The target is the large subunit of bacterial molybdopterin converting factor.

Target sequence: MAHAGRPSVDEWLQEAKRTCDLSATGMFLVHNGVVRGTSRSGDLVGGMDLSVDYERLDEIVESARLMEGITYVRAWVNEGSLAVGDDIMYVVVAGDIREHVFEALQALVKMIKTQVVKEIERPV

Starting binder sequence: GYSDIAEFLDSADPAELILYIALVFDRNRDVLGGKAREYMKIALKLEKKIPDKKFLKLFKKLLEKLEGASEGEIVEVFEDFLEDLEREAAIAAQ

Co-folded model of the target and the binder:
Amino acid sequence: MAHAGRPSVDEWLQEAKRTCDLSATGMFLVHNGVVRGTSRSGDLVGGMDLSVDYERLDEIVESARLMEGITYVRAWVNEGSLAVGDDIMYVVVAGDIREHVFEALQALVKMIKTQVVKEIERPV
Amino acid sequence: GYSDIAEFLDSADPAELILYIALVFDRNRDVLGGKAREYMKIALKLEKKIPDKKFLKLFKKLLEKLEGASEGEIVEVFEDFLEDLEREAAIAAQ
């Protein structure tokens, strides 16, 4: 599903607290990927063109919900032509203890970047 | 297919491996039903008891067998995988 506008992280956290198993939830962790003005090699970046495999995203998110201790997972990716400072993605993970939540978020973000999105940086 | 998972396994860190395991079970949820979550939890528990190289060998064998399996064979393929994991976990405990 194409995402024309970004969601509200606050609304996601409120919805998560209404729907997840609070007796089993000890933390929420939010990742916000943002277009950086320099590449990993140090080159100046003017923007980013981002395409998204939504079917793959849904698969990965659903699989993460099966990880130990995880009680909530939600993700959004900003498909399109992005400027420096624009959000690339939001990923929210909740679960019982920090160790489980960090593990799940790290795996999710890495897999989204390698298997879900294609990022094409535009030079300045 | 499963080449999209198989090609990443050799470079996967522990968190990624867990997610790849979950992904394989989730892709077969329509056939496995409630067994998908049950079997995945067993596999993840056993994975912690098995040397990394031996687990990866069995997981790659699972992917290979799934690519060749008809829909009616899928449950047995996963059950054989769990039996192999149980055997390797028992060996590692000695």

All structures and binding outcomes here are computed predictions, not laboratory measurements.

If we introduce Leu23Met into the starting binder, should we expect it to improve?

Prediction: Yes, improvement is expected. Position 23, in the binder's second helix, rests against target Glu59 and Ser63 with either side chain. Elsewhere, binder Asp4 gains a backbone hydrogen bond with target Arg56, and binder Glu16 meets target Met111. Leucine's shape may fit less comfortably here. This design becomes the parent sequence, the best so far and the basis for further mutations.

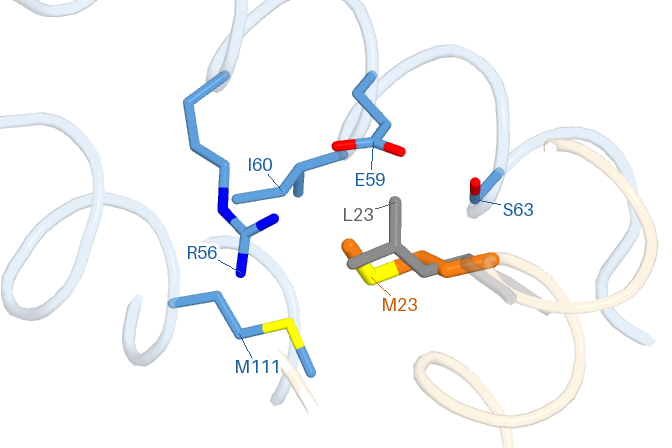
Leu23Met, with the old side chain gray, the new one orange, and target Arg56, Glu59, Ile60, Ser63 and Met111 blue. Each close-up shows one of several predicted models, with close polar atoms joined by dashes; the text counts only contacts that most of the models share.

Would swapping the parent sequence for the Lys48His variant improve our hit against the target?

Prediction: No, a large setback is predicted. Lys48, in the binder's third helix, forms a salt bridge with Glu68 in a target loop. Histidine is shorter and mostly uncharged, so it probably cannot keep that pairing, although the variant cannot be placed reliably enough to tell. Lys48 stays.

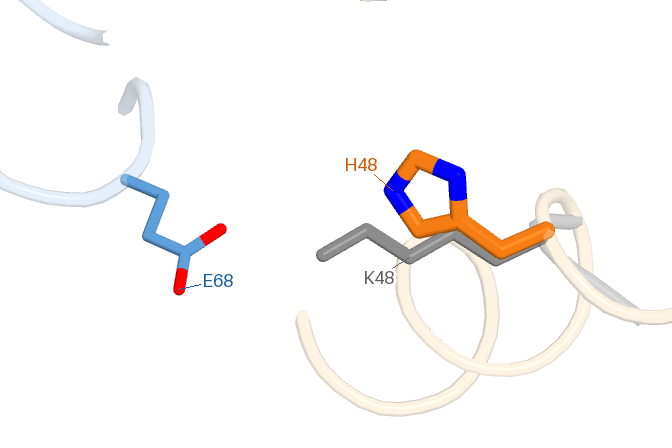
Lys48His, laid onto the parent's pose, with target Glu68.

True or false: Lys57Glu strengthens binding to the target?

Prediction: False; modelled binding is essentially unchanged. Position 57 lies in the binder's fourth helix, where neither lysine nor glutamate makes lasting contact with the target. That probably explains why even a charge reversal passes unnoticed. The mutation is not kept.

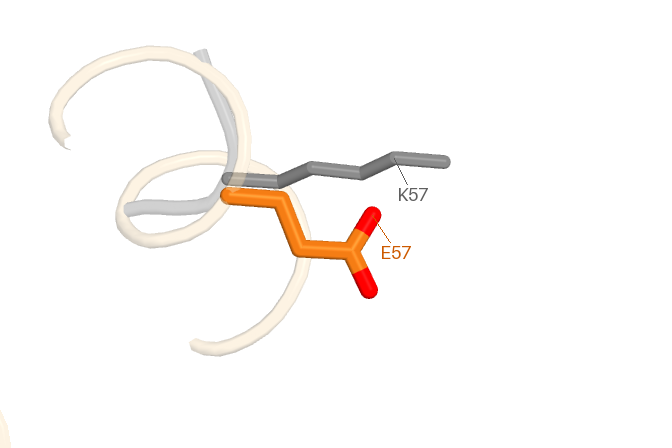
Lys57Glu, with no target residue near enough to draw.

Should we expect Ile18Arg to leave binding intact, or change it?

Prediction: Expect a change, much for the better. Ile18, in the binder's second helix, lies against target Met67, whereas arginine reaches target Glu103 and forms a salt bridge. The charge pair appears to outweigh both the old hydrophobic contact and the lost contact between binder Ala22 and target Ser63. Arg18 joins Met23 in the parent sequence.

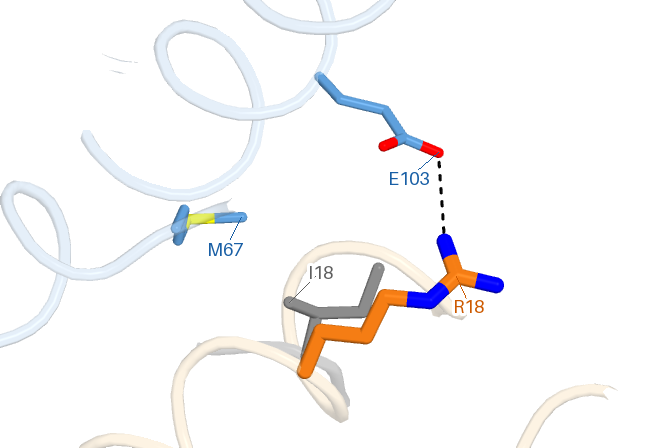
Ile18Arg with target Met67 and Glu103.

After Ile5Glu + Asp26Val, does the binder hold the target more or less avidly?

Prediction: Far less avidly, as modelled. In the binder's first helix, Ile5 only grazes target Arg56, and Glu5 finds no stable partner. In the second, Asp26 touches target Leu66, while Val26 lies against target Glu59, Glu62 and Ser63. Some contacts are gained elsewhere, but binder Asp4 loses its salt bridge and backbone hydrogen bond with target Arg56. That loss may explain the decline, though neither mutation can be blamed alone. Both are dropped.

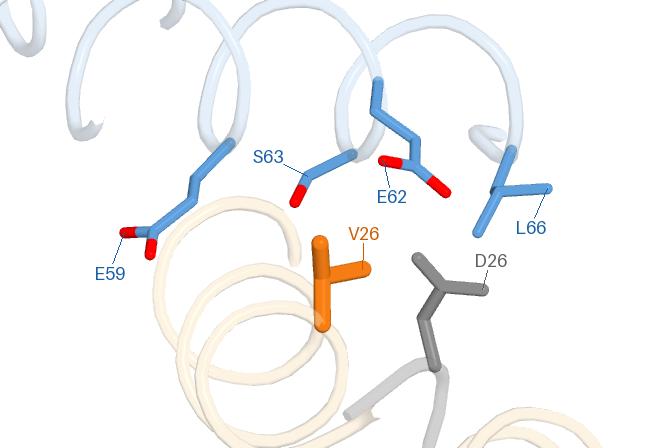
Asp26Val with target Glu59, Glu62, Ser63 and Leu66.

Is the Ala15Val + Met40Tyr design an improvement or a regression over the parent sequence?

Prediction: A large regression in computed binding. In the binder's second helix, Val15 keeps alanine's contact with target Glu103 and adds Ala107. In the third, Tyr40 keeps methionine's contact with target Leu66 and adds Met67. Binder Glu16 loses touch with target Ala107, but the contacts hardly explain so steep a fall. Extra bulk at either site may disturb how the helices sit. Neither mutation is kept.

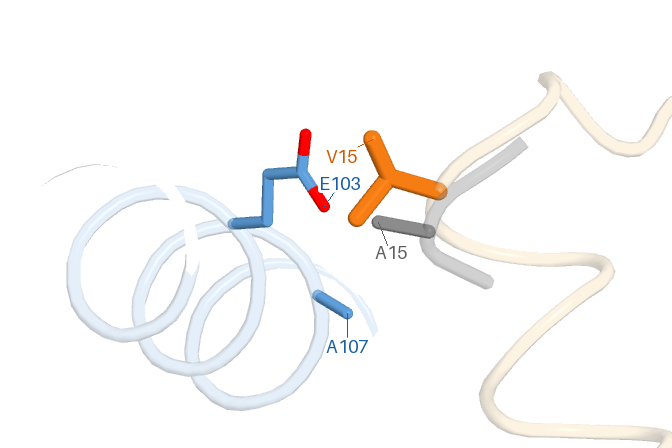
Ala15Val with target Glu103 and Ala107.

If we introduce Met23Ile, should we expect the binder to improve?

Prediction: No, expect no meaningful change. In the current parent, Met23 touches target Glu59, Ile60 and Ser63, and isoleucine keeps all but Ile60. Binder Asp4 loses its backbone hydrogen bond, while binder Asp26 gains a hydrogen bond to target Ser63 and binder Arg29 a salt bridge to target Glu62. Gains and losses seem to balance, so methionine is not the only hydrophobic residue that fits. Met23 stays.

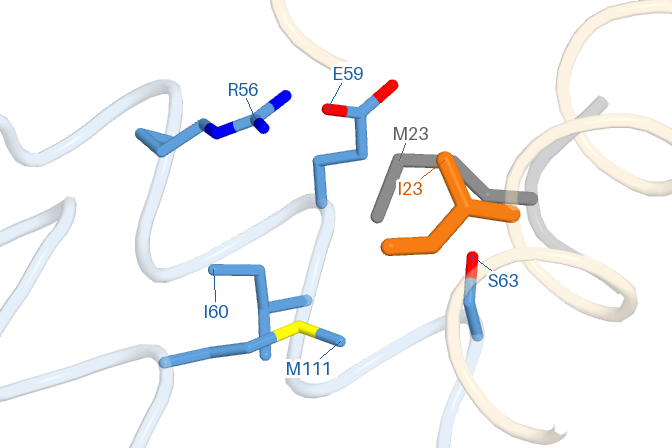
Met23Ile with target Arg56, Glu59, Ile60, Ser63 and Met111.

Would swapping the parent sequence for the Glu16Tyr + Arg37Trp variant improve our hit?

Prediction: No, a severe setback is expected. Glu16, in the binder's second helix, lies along target Ala107, Lys110 and Met111 and pairs its charge with that lysine. Arg37, in the binder's third helix, has no consistent target contact in this parent. The variant yields no trustworthy bound arrangement. Losing the salt bridge is a plausible cause, but the bulky tryptophan may contribute too. The parent stands.

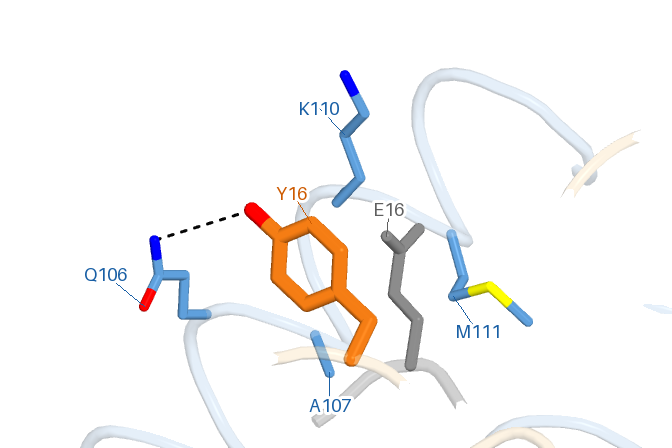
Glu16Tyr with target Gln106, Ala107, Lys110 and Met111.

True or false: Asp4Tyr strengthens binding to the target?

Prediction: False; predicted binding gets weaker. Asp4, in the binder's first helix, holds target Arg56 through a salt bridge and a backbone hydrogen bond. Tyrosine still leans on that arginine but makes neither bond. A negative charge seems useful here despite nearby target Glu59, and a new salt bridge from binder Arg29 to target Glu62 does not make up the difference. Asp4 is retained.

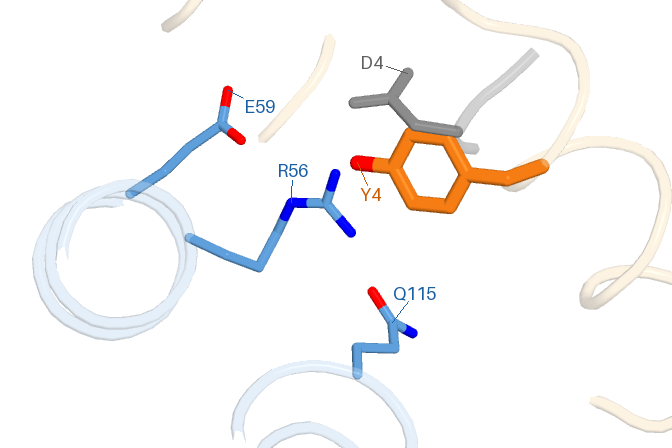
Asp4Tyr with target Arg56, Glu59 and Gln115.

Should we expect Ala15Ser to leave binding intact, or change it?

Prediction: Expect it to stay intact. Binder Ala15 touches target Glu103, and serine touches both Glu103 and Ala107. Meanwhile, binder Glu16 and Met23 lose contact with target Ala107 and Ser63, respectively. Serine adds only a hydroxyl group, which is probably small enough to be accommodated. With no clear gain, the parent keeps alanine.

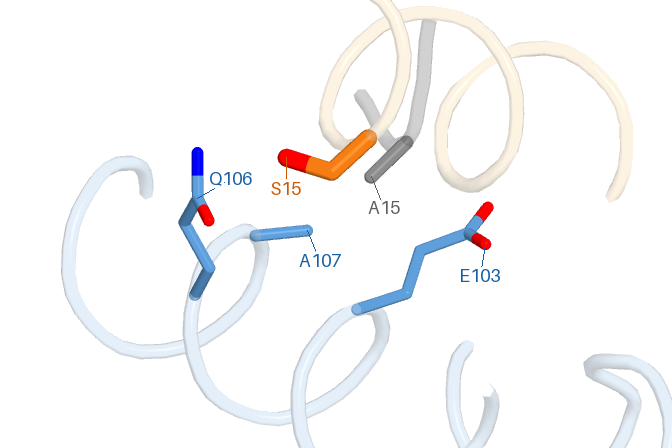
Ala15Ser with target Glu103, Gln106 and Ala107.

After Ala15Glu + Met23Tyr, does the binder hold the target more or less avidly?

Prediction: Much less avidly, by the computed result. No reliable complex emerges, so only the parent's contacts offer clues. Glutamate at binder position 15 would bring a negative charge beside target Glu103. Tyrosine at position 23 would put a rigid ring where methionine fits against target Glu59, Ile60 and Ser63. Repulsion, crowding or both could be responsible, and neither mutation goes forward.

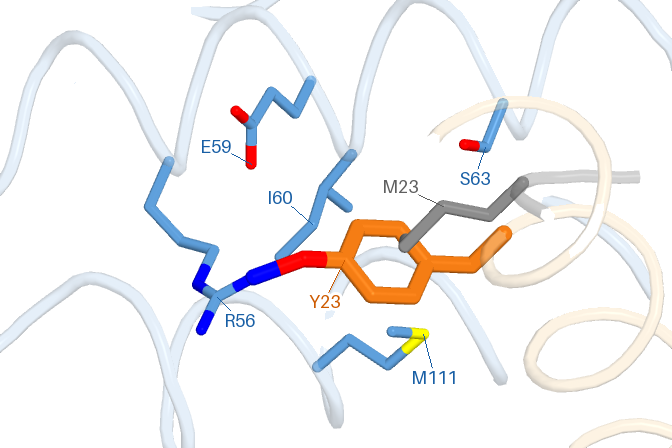
Met23Tyr with target Arg56, Glu59, Ile60, Ser63 and Met111.

Is the Asp26Pro design an improvement or a regression over the parent sequence?

Prediction: Neither; it is expected to perform on par. Binder Asp26 rests on target Leu66, which proline only brushes, and target Ser63 trades its contact with binder Met23 for one with Ala22. Proline usually strains a helix, but removing a negative charge near target Glu62 may offset that cost. The parent is unchanged.

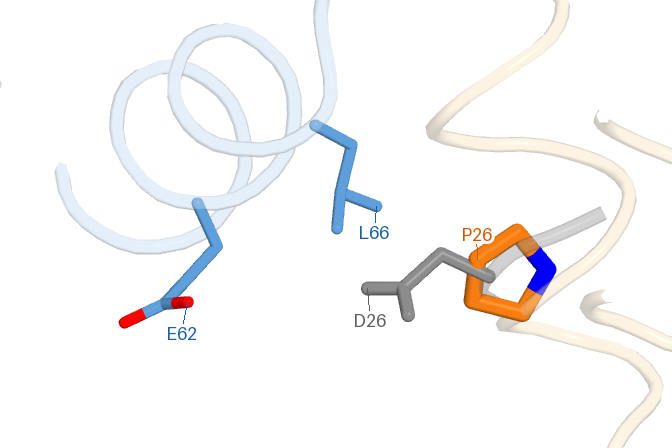
Asp26Pro with target Glu62 and Leu66.

If we introduce Asp26Tyr, should we expect the binder to improve?

Prediction: Yes, improvement is expected. Tyrosine keeps the contact with target Leu66 and extends across target Glu59 and Glu62. Binder Ala22 also settles against target Ser63, and binder Arg27 against target Glu59. A broad, neutral ring probably suits this acidic patch by covering the glutamates' carbon stems. Charge removal alone seems insufficient, since proline brings no gain. Tyr26 enters the parent sequence.

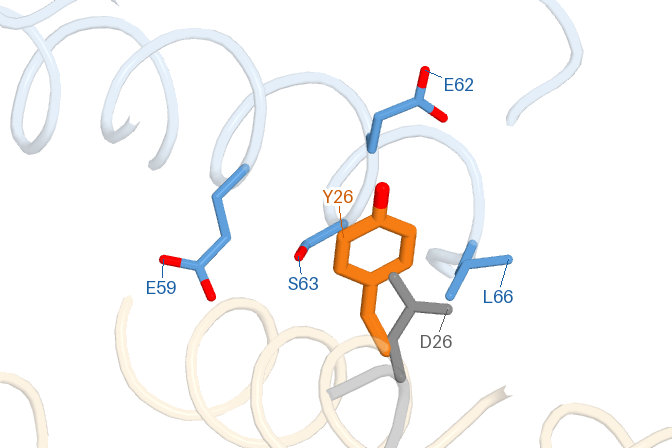
Asp26Tyr with target Glu59, Glu62, Ser63 and Leu66.

Would swapping the parent sequence for the Arg27Leu variant improve our hit?

Prediction: No, a major setback is predicted. Arg27, in the binder's second helix, forms a salt bridge with target Glu59, which leucine scarcely reaches. Binder Asp4 also loses its salt bridge and backbone hydrogen bond with target Arg56. Although Arg27 sits near that positive target residue, it appears to support a network of alternating charges worth more than the repulsion costs. Arg27 stays.

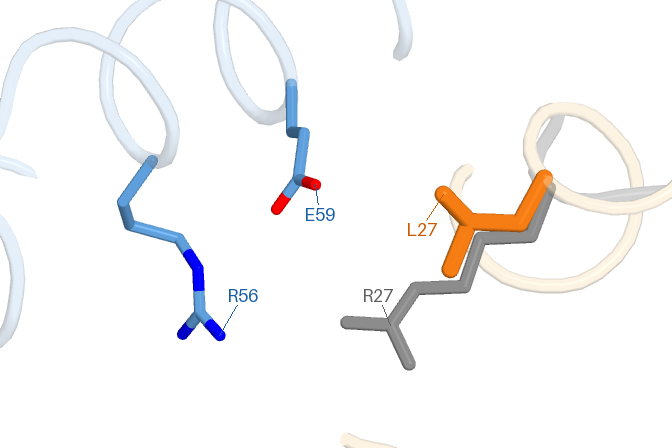
Arg27Leu with target Arg56 and Glu59.

True or false: Phe8Arg + Met40Val strengthens binding to the target?

Prediction: True, modelled binding improves. In the binder's first helix, Arg8 keeps phenylalanine's contact with target Gln115, though it brings a like charge near target Arg56. Binder Val40 keeps methionine's contact with target Leu66. Binder Arg37 now meets Leu66 as well, and binder Leu44 meets target Met67, while binder Tyr26 leaves Leu66 and Asp4 loses its backbone hydrogen bond. The third helix may be settling closer, but the credit cannot be assigned to either mutation. Both join the parent sequence.

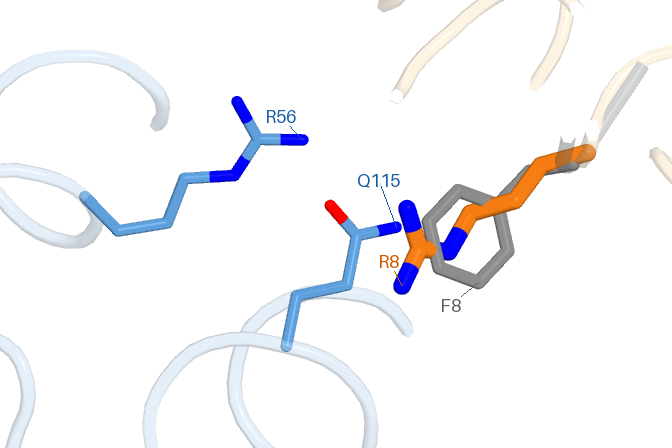
Phe8Arg with target Arg56 and Gln115.

Should we expect Tyr20Trp to leave binding intact, or change it?

Prediction: Expect a change for the worse. Tyr20, in the binder's second helix, lays its ring on target Met111 and forms a hydrogen bond with target Gln115. Tryptophan touches both residues but loses the bond, suggesting that a well-placed hydroxyl matters more here than a larger ring. The parent keeps Tyr20.

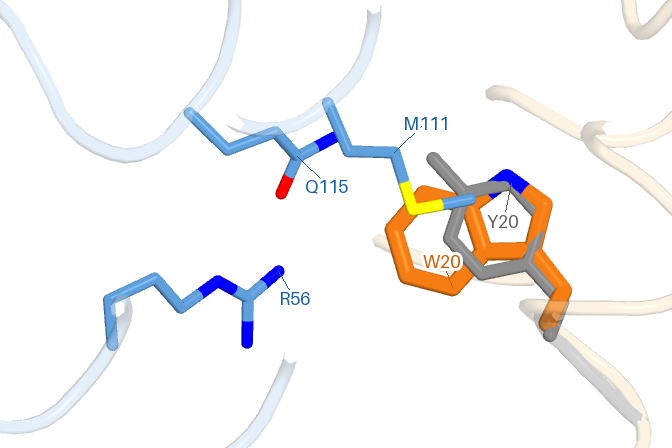
Tyr20Trp with target Arg56, Met111 and Gln115.

After Ala15Tyr + Leu19Trp, does the binder hold the target more or less avidly?

Prediction: Far less avidly, as modelled. Leu19, in the binder's second helix, nestles among target Ser63, Ala64, Met67, Ala107 and Met111. Tryptophan reaches further, to target Ile60, Ala104 and Leu108, and forms hydrogen bonds with Ser63 and the Ile60 backbone. Binder Tyr15 adds target Met67 and Ala104 to alanine's contacts. However, the salt bridges from binder Asp13 to target Lys110 and from binder Arg18 to target Glu103 disappear. One or both rings may wedge those pairs apart. Neither mutation is kept.

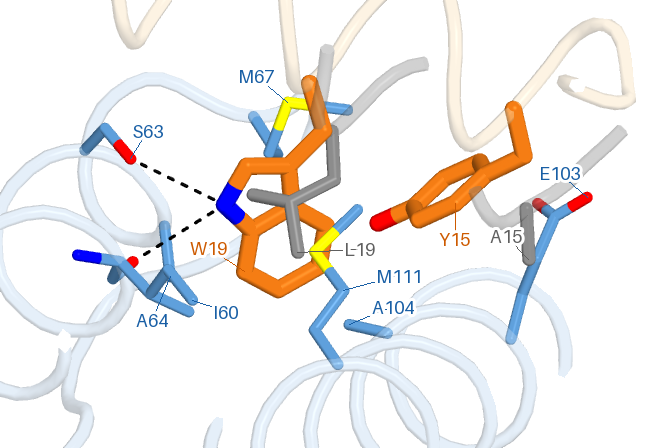
Ala15Tyr + Leu19Trp with target Ile60, Ser63, Ala64, Met67, Glu103, Ala104 and Met111.

Is the Val40Ala design an improvement or a regression over the parent sequence?

Prediction: Neither; computed binding is on par. Alanine touches target Leu66 as valine does, so this site in the binder's third helix seems to need little bulk. The parent keeps Val40.

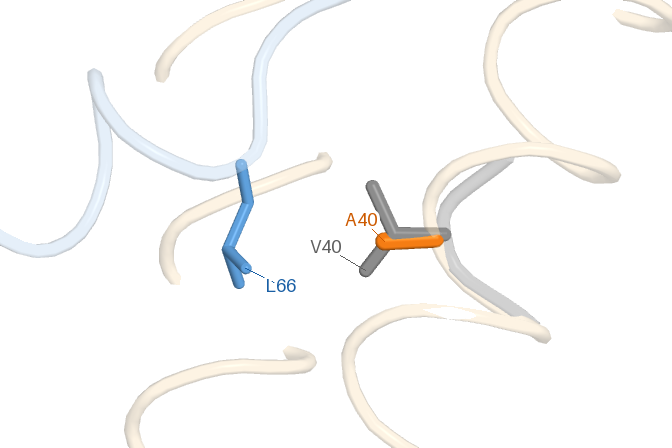
Val40Ala with target Leu66.

The best design of the series carries Phe8Arg + Ile18Arg + Leu23Met + Asp26Tyr + Met40Val. Its interface is confidently modelled, and its predicted binding is far better than that of the starting binder.

Final binder sequence: GYSDIAERLDSADPAELRLYIAMVFYRNRDVLGGKAREYVKIALKLEKKIPDKKFLKLFKKLLEKLEGASEGEIVEVFEDFLEDLEREAAIAAQ

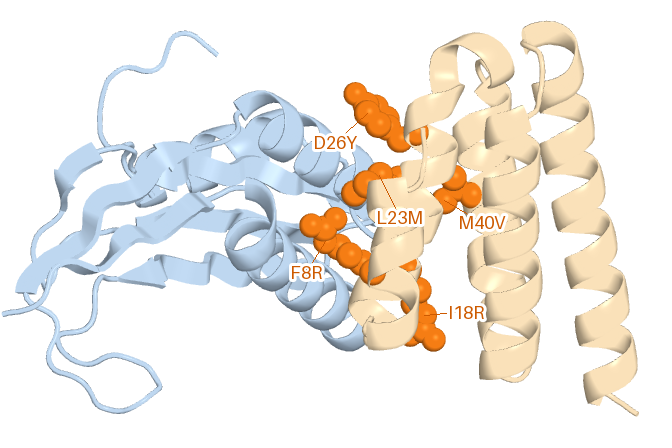
The whole final complex, with the target pale blue, the binder pale orange, and side chains that differ from the start as orange spheres.

The predictions favor a binder whose second helix carries the interface with closely fitting side chains. That means leucine at 19 among the target's alanines and methionines, methionine or isoleucine at 23, and a small alanine or serine at 15. Tyrosine suits position 20, where it covers target Met111 and bonds to Gln115, and position 26, where it spans target Glu59 and Glu62. On the third helix, valine or alanine at 40 suffices against target Leu66. Arginine at binder position 8 is favored in combination with Val40 but is untested alone.

Around this core, the predictions favor complementary charges: binder Arg18 with target Glu103, Arg27 with target Glu59, Lys48 with target Glu68, and Asp4 with target Arg56. Binder Asp13 and Glu16 pair with target Lys110, though no single mutation isolates their value. The predictions argue against breaking these pairs, giving up the Tyr20 hydrogen bond or, on the evidence of paired mutations only, putting large rings at binder positions 15, 19, 23 and 40, even when doing so adds contacts.